# Mutating a nanobody against a DUF3768 protein

The target was a DUF3768 domain-containing protein from Alphaproteobacteria.

Target sequence: MSPRLTIAELNDNFRKAFAPGTVVATRGVMALPEKVRERIVRKVRSFDDFTPDNDPHGEHDFGMIRDPDAGNIFWKIDYYDLDCEMGSPDPSDAAVTRRVLTIMLASEY

Starting nanobody, numbered sequentially: QGQLVESGGGLVQPGGSLRLSCADAGDISRSFVLAWYRQAPGKERELVARIFQNGYKDYADFVKGRFTISRDNAKSTLYLQMNSLKPEDTAMYYCARKELSLLGELYTYWGQGTRVTVSA

In silico complex, binder last:
Amino acid sequence: MSPRLTIAELNDNFRKAFAPGTVVATRGVMALPEKVRERIVRKVRSFDDFTPDNDPHGEHDFGMIRDPDAGNIFWKIDYYDLDCEMGSPDPSDAAVTRRVLTIMLASEY
Amino acid sequence: QGQLVESGGGLVQPGGSLRLSCADAGDISRSFVLAWYRQAPGKERELVARIFQNGYKDYADFVKGRFTISRDNAKSTLYLQMNSLKPEDTAMYYCARKELSLLGELYTYWGQGTRVTVSA
């Protein structure tokens, strides 16, 4: 079989394109000025600061960016089944996985 | 019955140290946030320290470098190393695991707590 994409590659593709999958911004993020939100979105899409310490499973599913106006911002990819009722049966198989990217303020947690 | 079980509390003199542990039957390496909270009698529960999935750590201001949060993914255990303890650190200490649901809602899973008493 041809090389299959890894979970990290699937997550990177989704994060960079915001597709296929659902992107959610929390209430705190949506309350930011539009230009600040746009800057945050660009930083999330271009994020590449993965290390063994901050990404020990190598999935590229979670990261933090810093914004001078909004402070620390987290983004997280979660894997659901296609009906979004429970976790994906196989996150490495895009055909059975619905990815959700959440962008949120660190201060909200 | 996903359970967080704290241990390591006890009676200690001012200036002493304790290490709290929180064992989780699940896989803590993928949890969005792991945290320690505390609650003194008559006060509201307050954040002490938290560690995010990427290892980023955050501490309440009152910690002032005295406490260190860490995790051991192989043992599925969260730790709080508490040094230079003061009488005002006396409280029930709780571990918490926070997860995001679909649409970004936060769900918090609490342990039962372990008591820390700092007195002469």

Every structure and outcome here was predicted by computer, and none was measured in the lab.

## N54Q/Y56V

The first candidate changed two CDR2 residues. Binder N54 had rested against the target's own N54 and F62, while Y56 lay on target M64 and hydrogen-bonded to N72. Predicted binding was greatly weakened relative to the starting design, which remained the incumbent. No reliable pose emerged, and the two mutations' effects could not be separated.

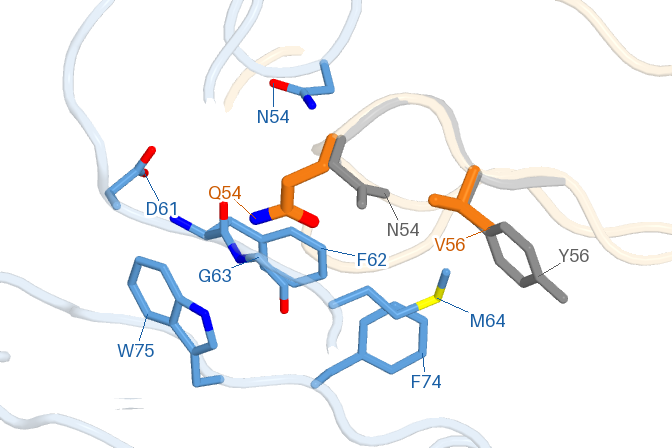
N54Q/Y56V overlaid on the earlier pose near target N54, F62 and M64, with old side chains gray, new ones orange and target residues blue. Throughout, dashed lines are the polar contacts of just the one model drawn; some don't hold up in repeat predictions, and the text doesn't count them.

## N54Y

Binder N54 alone was changed, offering tyrosine to target N54 and F62. In the presence of N54Y, modelled binding appeared sharply diminished. The nanobody could not be placed with confidence; perhaps the ring suited this spot less well than a compact amide.

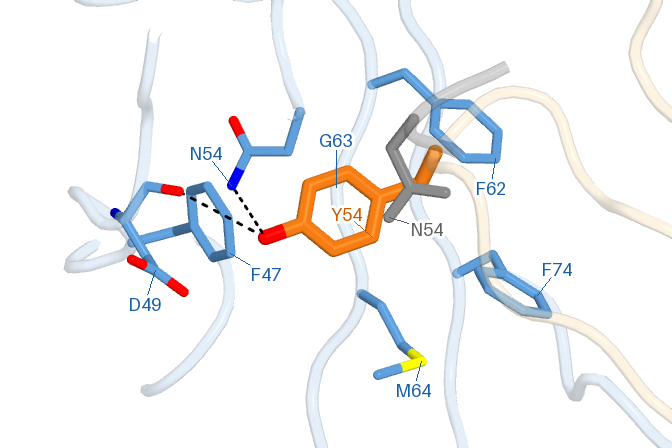
N54Y near target F47, N54, F62 and M64.

## R30E

In CDR1, R30 had leaned on and hydrogen-bonded to target H57, and formed a salt bridge with E59. The R30E variant's predicted interaction lost much of the incumbent's strength. There was no trustworthy pose, but reversing the charge plausibly turned attraction to E59 into repulsion.

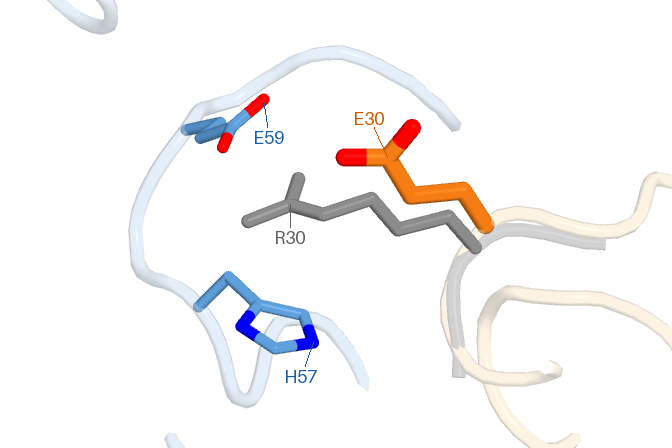
R30E overlaid on the earlier pose beside target H57 and E59.

## L103F

L103 in CDR3, which had no consistent target contact, became phenylalanine. For this variant, the interface was predicted to bind better, and it became the incumbent. F103 found no steady partner either, so the contacts did not explain the gain.

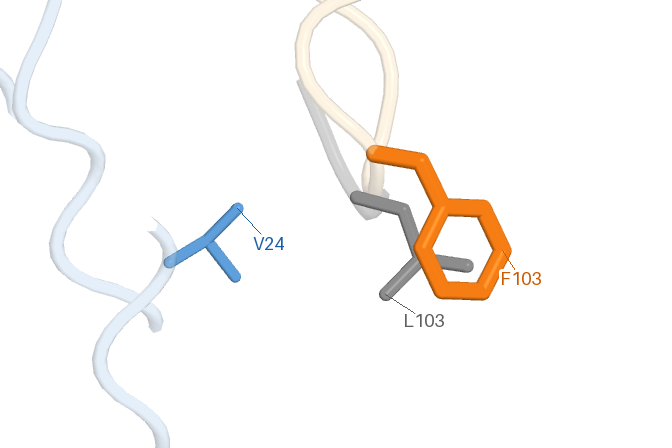
L103F with target V24.

## R50H/L102P

R50 in CDR2 had hydrogen-bonded to the backbone of target Y109. L102 in CDR3 had touched target Y80, C84 and V100, its backbone bonding to Y80. Once R50H/L102P was introduced, the nanobody became a tighter predicted binder, and both mutations were kept.

H50 preserved the bond to Y109, and P102 still lay against Y80 and C84. The backbone bond to Y80 now came from binder L100, which left target Y109. Proline may have stiffened the loop usefully, though neither mutation was tested alone.

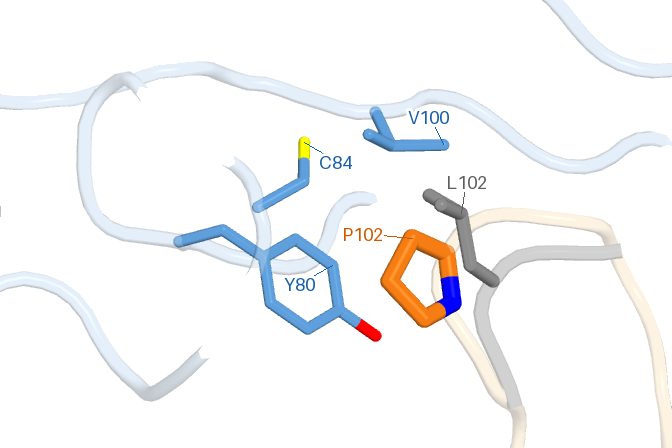
L102P with target Y80, C84 and V100.

## N54Y on the updated incumbent

Tyrosine again replaced the binder asparagine that sat against target N54 and F62. By prediction, N54Y was likely a setback. The ring reached further, adding target P56, H57 and a hydrogen bond to D61, but binder R30 lost its bond to H57 and binder F52 came off F62. The new contacts apparently did not repay the disturbance nearby.

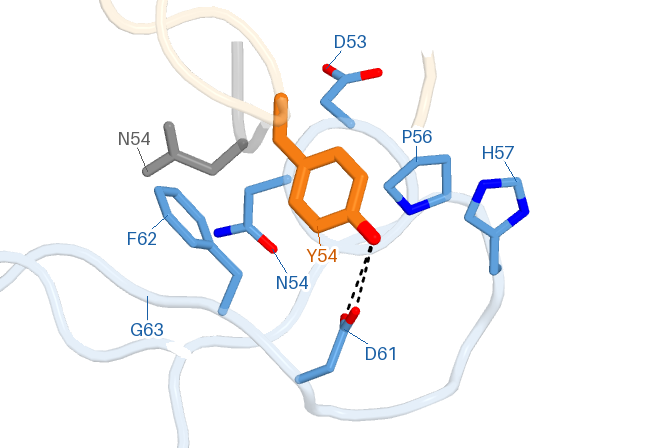
N54Y among target N54, P56, H57, D61 and F62.

## R30N

This candidate put a short, neutral asparagine in place of the arginine holding target H57 and E59. The computed verdict was binding far weaker than the incumbent's. The nanobody docked differently, with N30 only grazing target R27, suggesting that arginine's reach and charge had helped set the orientation.

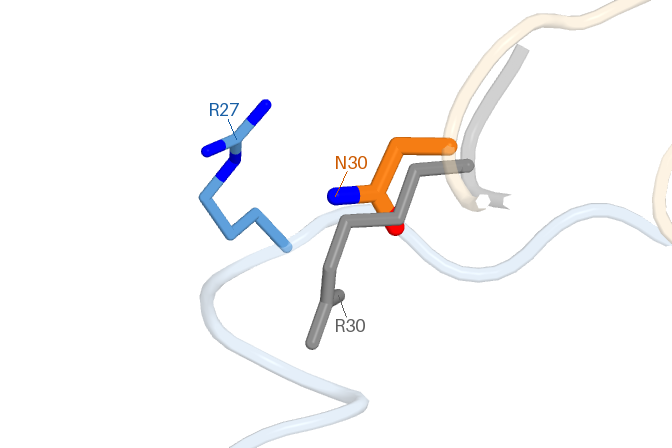
R30N near target R27, with the old binder overlaid on the new pose.

## D27Y/Q53H

D27 in CDR1 had only brushed target H57, whereas Q53 in CDR2 hydrogen-bonded to target D61 and K76 and rested on F62. With D27Y/Q53H present, predicted binding appeared greatly diminished.

Y27 made no lasting contact. H53 kept the D61 bond and touched F62 and K76, but no longer bonded to the lysine. Binder S29 and R30 also lost their bonds to target H57. Either mutation could have been responsible, and gains elsewhere, such as binder V33 on target Y109, did not compensate.

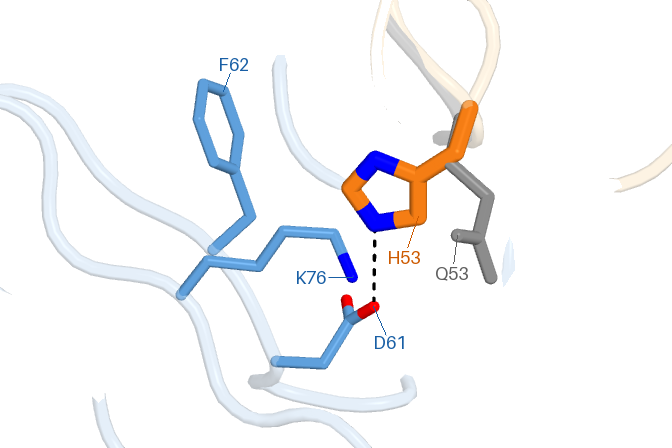
Q53H with target D61, F62 and K76, the old binder overlaid on the new pose.

## N54T

Threonine was next to replace the binder asparagine beside target N54 and F62. The modelled interaction lost a great deal of strength against the incumbent, and no dependable pose was found. Threonine is similar in size but branches near the backbone, so shape probably mattered as well as bulk.

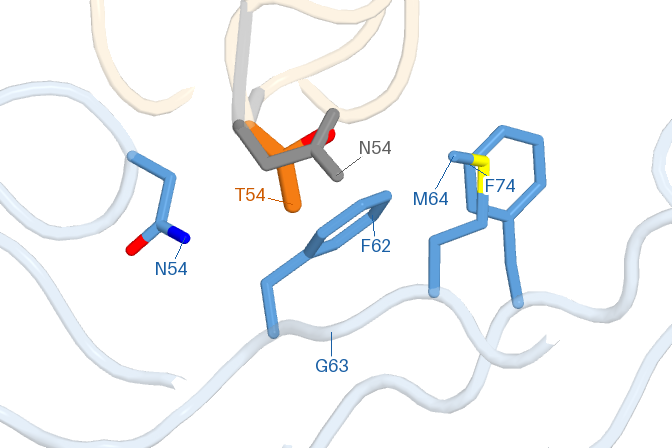
N54T overlaid on the earlier pose near target N54, F62 and G63.

## Q53R/Y56V

Binder Q53 had bridged target D61 and K76, while Y56 covered target M64 and F74 and bonded to N72. For the Q53R/Y56V variant, the interface was predicted to bind far worse.

R53 made a salt bridge with D61 but brought its positive charge close to K76, and V56 retained only M64. A neutral amide presumably suited the oppositely charged pair better, although losing the tyrosine could also have been costly.

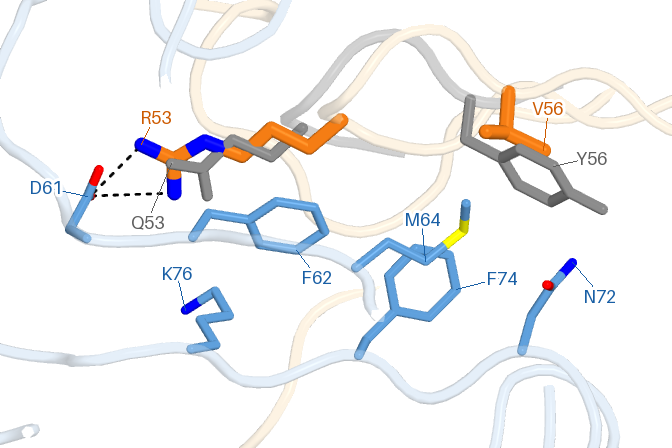
Q53R/Y56V with target D61, F62, M64, N72, F74 and K76.

## S101R

S101 in CDR3 had made only glancing contact with target Y80. Once arginine was introduced, the nanobody was expected to bind more tightly, and this candidate took over as incumbent.

R101 had no stable partner, so the benefit probably came from the loop resettling. Binder L100 gained target K76 and Y109, and the backbone of binder G104 bonded to Y109. In exchange, binder Q53 lost its bond to K76, L100 its bond to Y80, and P102 its contact with target C84.

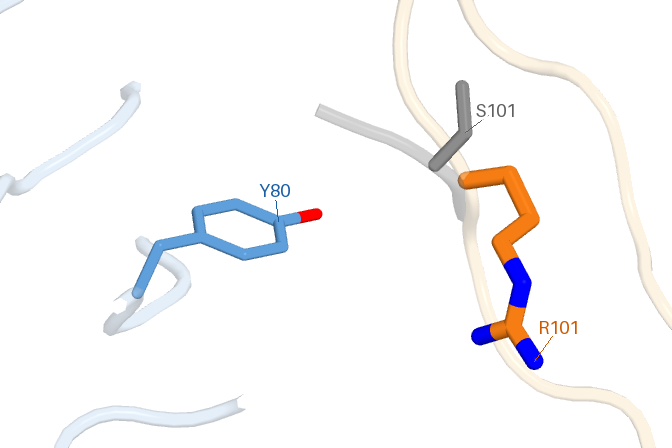
S101R with target Y80.

## S29Y/F103D/L106A

S29 in CDR1 had touched and hydrogen-bonded to target H57. In CDR3, F103 by now lay against target V24, and L106 against Y109. The predictions made S29Y/F103D/L106A a likely improvement, and all three were carried forward.

Y29 settled on target P56, D103 scarcely reached V24, and A106 still met Y109. Binder Q53 and L100 recovered their bonds to target K76 and Y80, while R30 lost its bond to H57. A ring against proline is often favorable, but no single mutation could be credited.

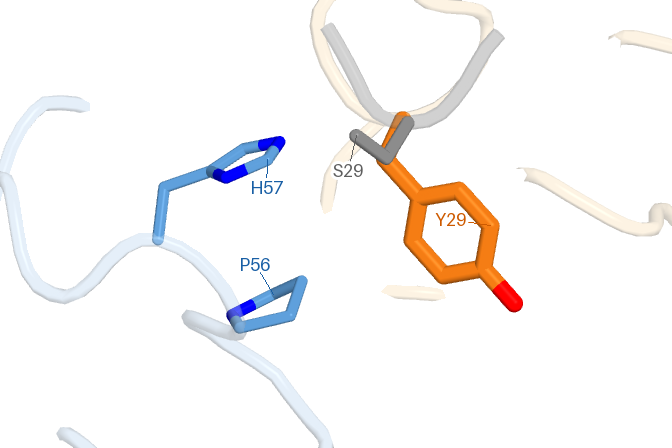
S29Y with target P56 and H57.

## Y56M/R101K/A106L

Binder Y56 had engaged target M64, F74 and N72, R101 now skimmed Y80, and A106 touched Y109. With all three changed, computed binding was weakened relative to the incumbent.

K101 and L106 matched their predecessors' contacts, and M56 kept the hydrophobic ones but lacked the N72 hydrogen bond. CDR1 also rearranged, with Y29 moving from target P56 to H57 and E59 as D27 and R30 let go of H57. The missing hydroxyl was one plausible cause.

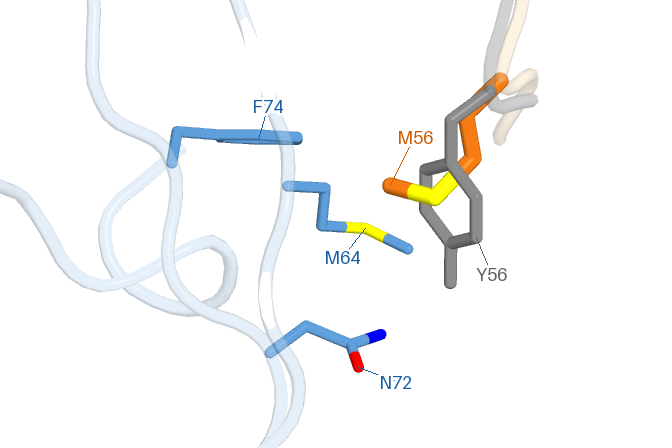
Y56M with target M64, N72 and F74.

## R30A/R101H

Two binder arginines were replaced: R30, which lay on target H57 and paired with E59, and R101, at the edge of target Y80. In the presence of R30A/R101H, predicted binding appeared severely diminished, with no convincing pose. Given the earlier single mutations at position 30, the lost salt bridge was the likelier cause.

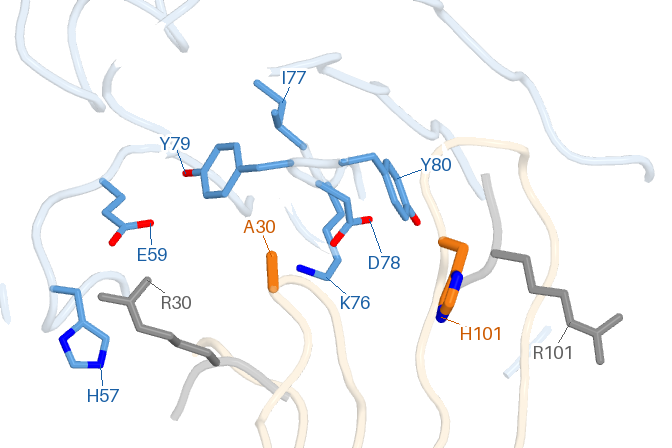
R30A/R101H overlaid on the earlier pose near target H57, E59 and Y80.

## R30P/Y56F

Proline replaced the arginine facing target H57 and E59, and phenylalanine removed the hydroxyl from the tyrosine at target M64, N72 and F74. This variant's modelled interaction fell far short of the incumbent's strength. The nanobody shifted, placing P30 on target Y80, M86 and G87, and F56 on target N54 and F62. Losing the arginine anchor could explain the slide, though Y56F may have contributed.

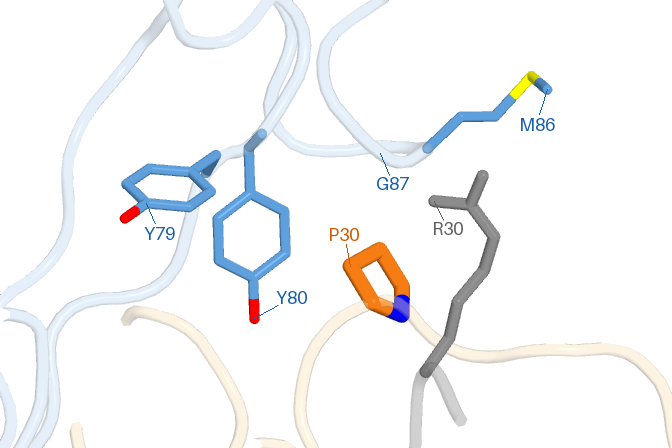
R30P near target Y80, M86 and G87, with the old binder overlaid on the new pose.

## N54L

Leucine, shaped much like asparagine but nonpolar, took the binder position next to target N54 and F62. For this variant, the computed interface bound much worse. The pose moved, L54 lay against target F62, G63 and F74, and binder Q53 lost its bond to target D61. The leucine may have drawn CDR2 toward more hydrophobic surface at its neighbors' expense.

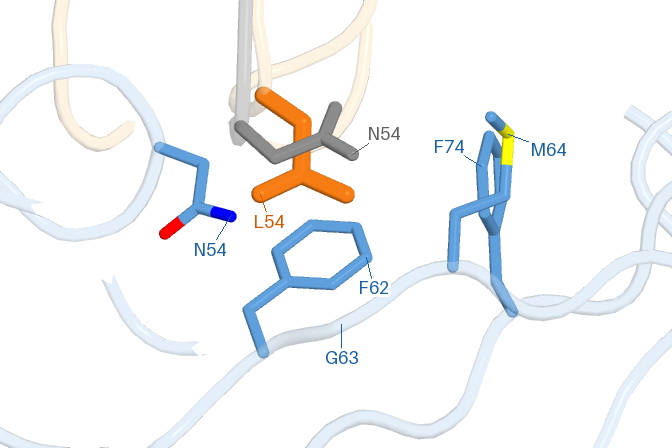
N54L with target N54, F62, G63 and F74.

## N54G/R101P

Glycine removed the binder side chain resting on target N54 and F62, while proline replaced the arginine bordering target Y80. Once both were introduced, the nanobody became a far weaker predicted binder. G54 only brushed target D53, N54 and F62, and P101 stayed marginal at Y80. Lost packing or altered flexibility in either loop could have been responsible.

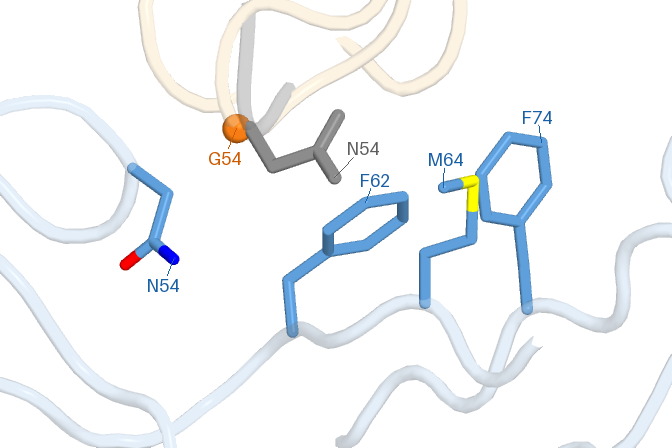
N54G with target N54, F62, M64 and F74.

## The final design and what the target favored

The best design was the S29Y/F103D/L106A candidate. Relative to the start it carried S29Y/R50H/S101R/L102P/L103D/L106A, and it was predicted to bind far better, with a confidently modelled interface.

Final sequence: QGQLVESGGGLVQPGGSLRLSCADAGDIYRSFVLAWYRQAPGKERELVAHIFQNGYKDYADFVKGRFTISRDNAKSTLYLQMNSLKPEDTAMYYCARKELRPDGEAYTYWGQGTRVTVSA

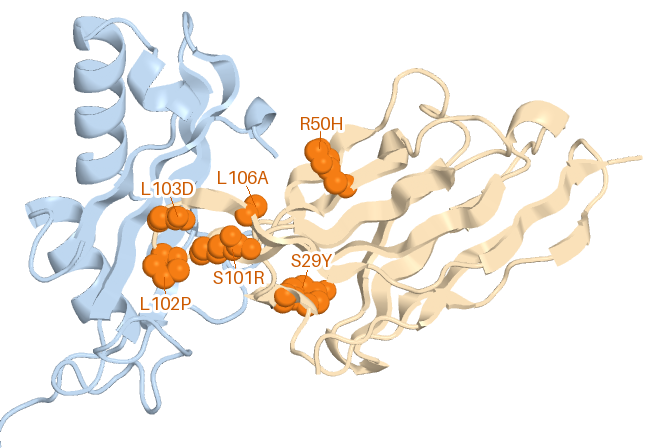
The final complex, with the target pale blue, the binder pale orange and side chains that differ from the start as orange spheres.

The predictions favored a hydrophobic center, with binder F32, F52 and L100 together covering target F62, F74, M104 and Y109, although these positions were never mutated. Around it they favored a long, positive arginine at binder position 30 for target H57 and E59, a neutral glutamine at 53 between target D61 and K76, and a tyrosine at 56 to cover target M64 and F74 while bonding to N72. The evidence for 53 and 56 came only from combined mutations. Binder position 54 preferred asparagine's compact amide to everything tried.

The predicted gains all involved CDR3, where proline at 102 sat against target Y80 and C84 and alanine at 106 sufficed to reach Y109. Tyrosine at binder position 29 also fitted against target P56. The changes to avoid, by these predictions, were replacing binder R30 or N54, putting positive charge at 53 beside target K76, and giving up the hydrogen bond from binder Y56.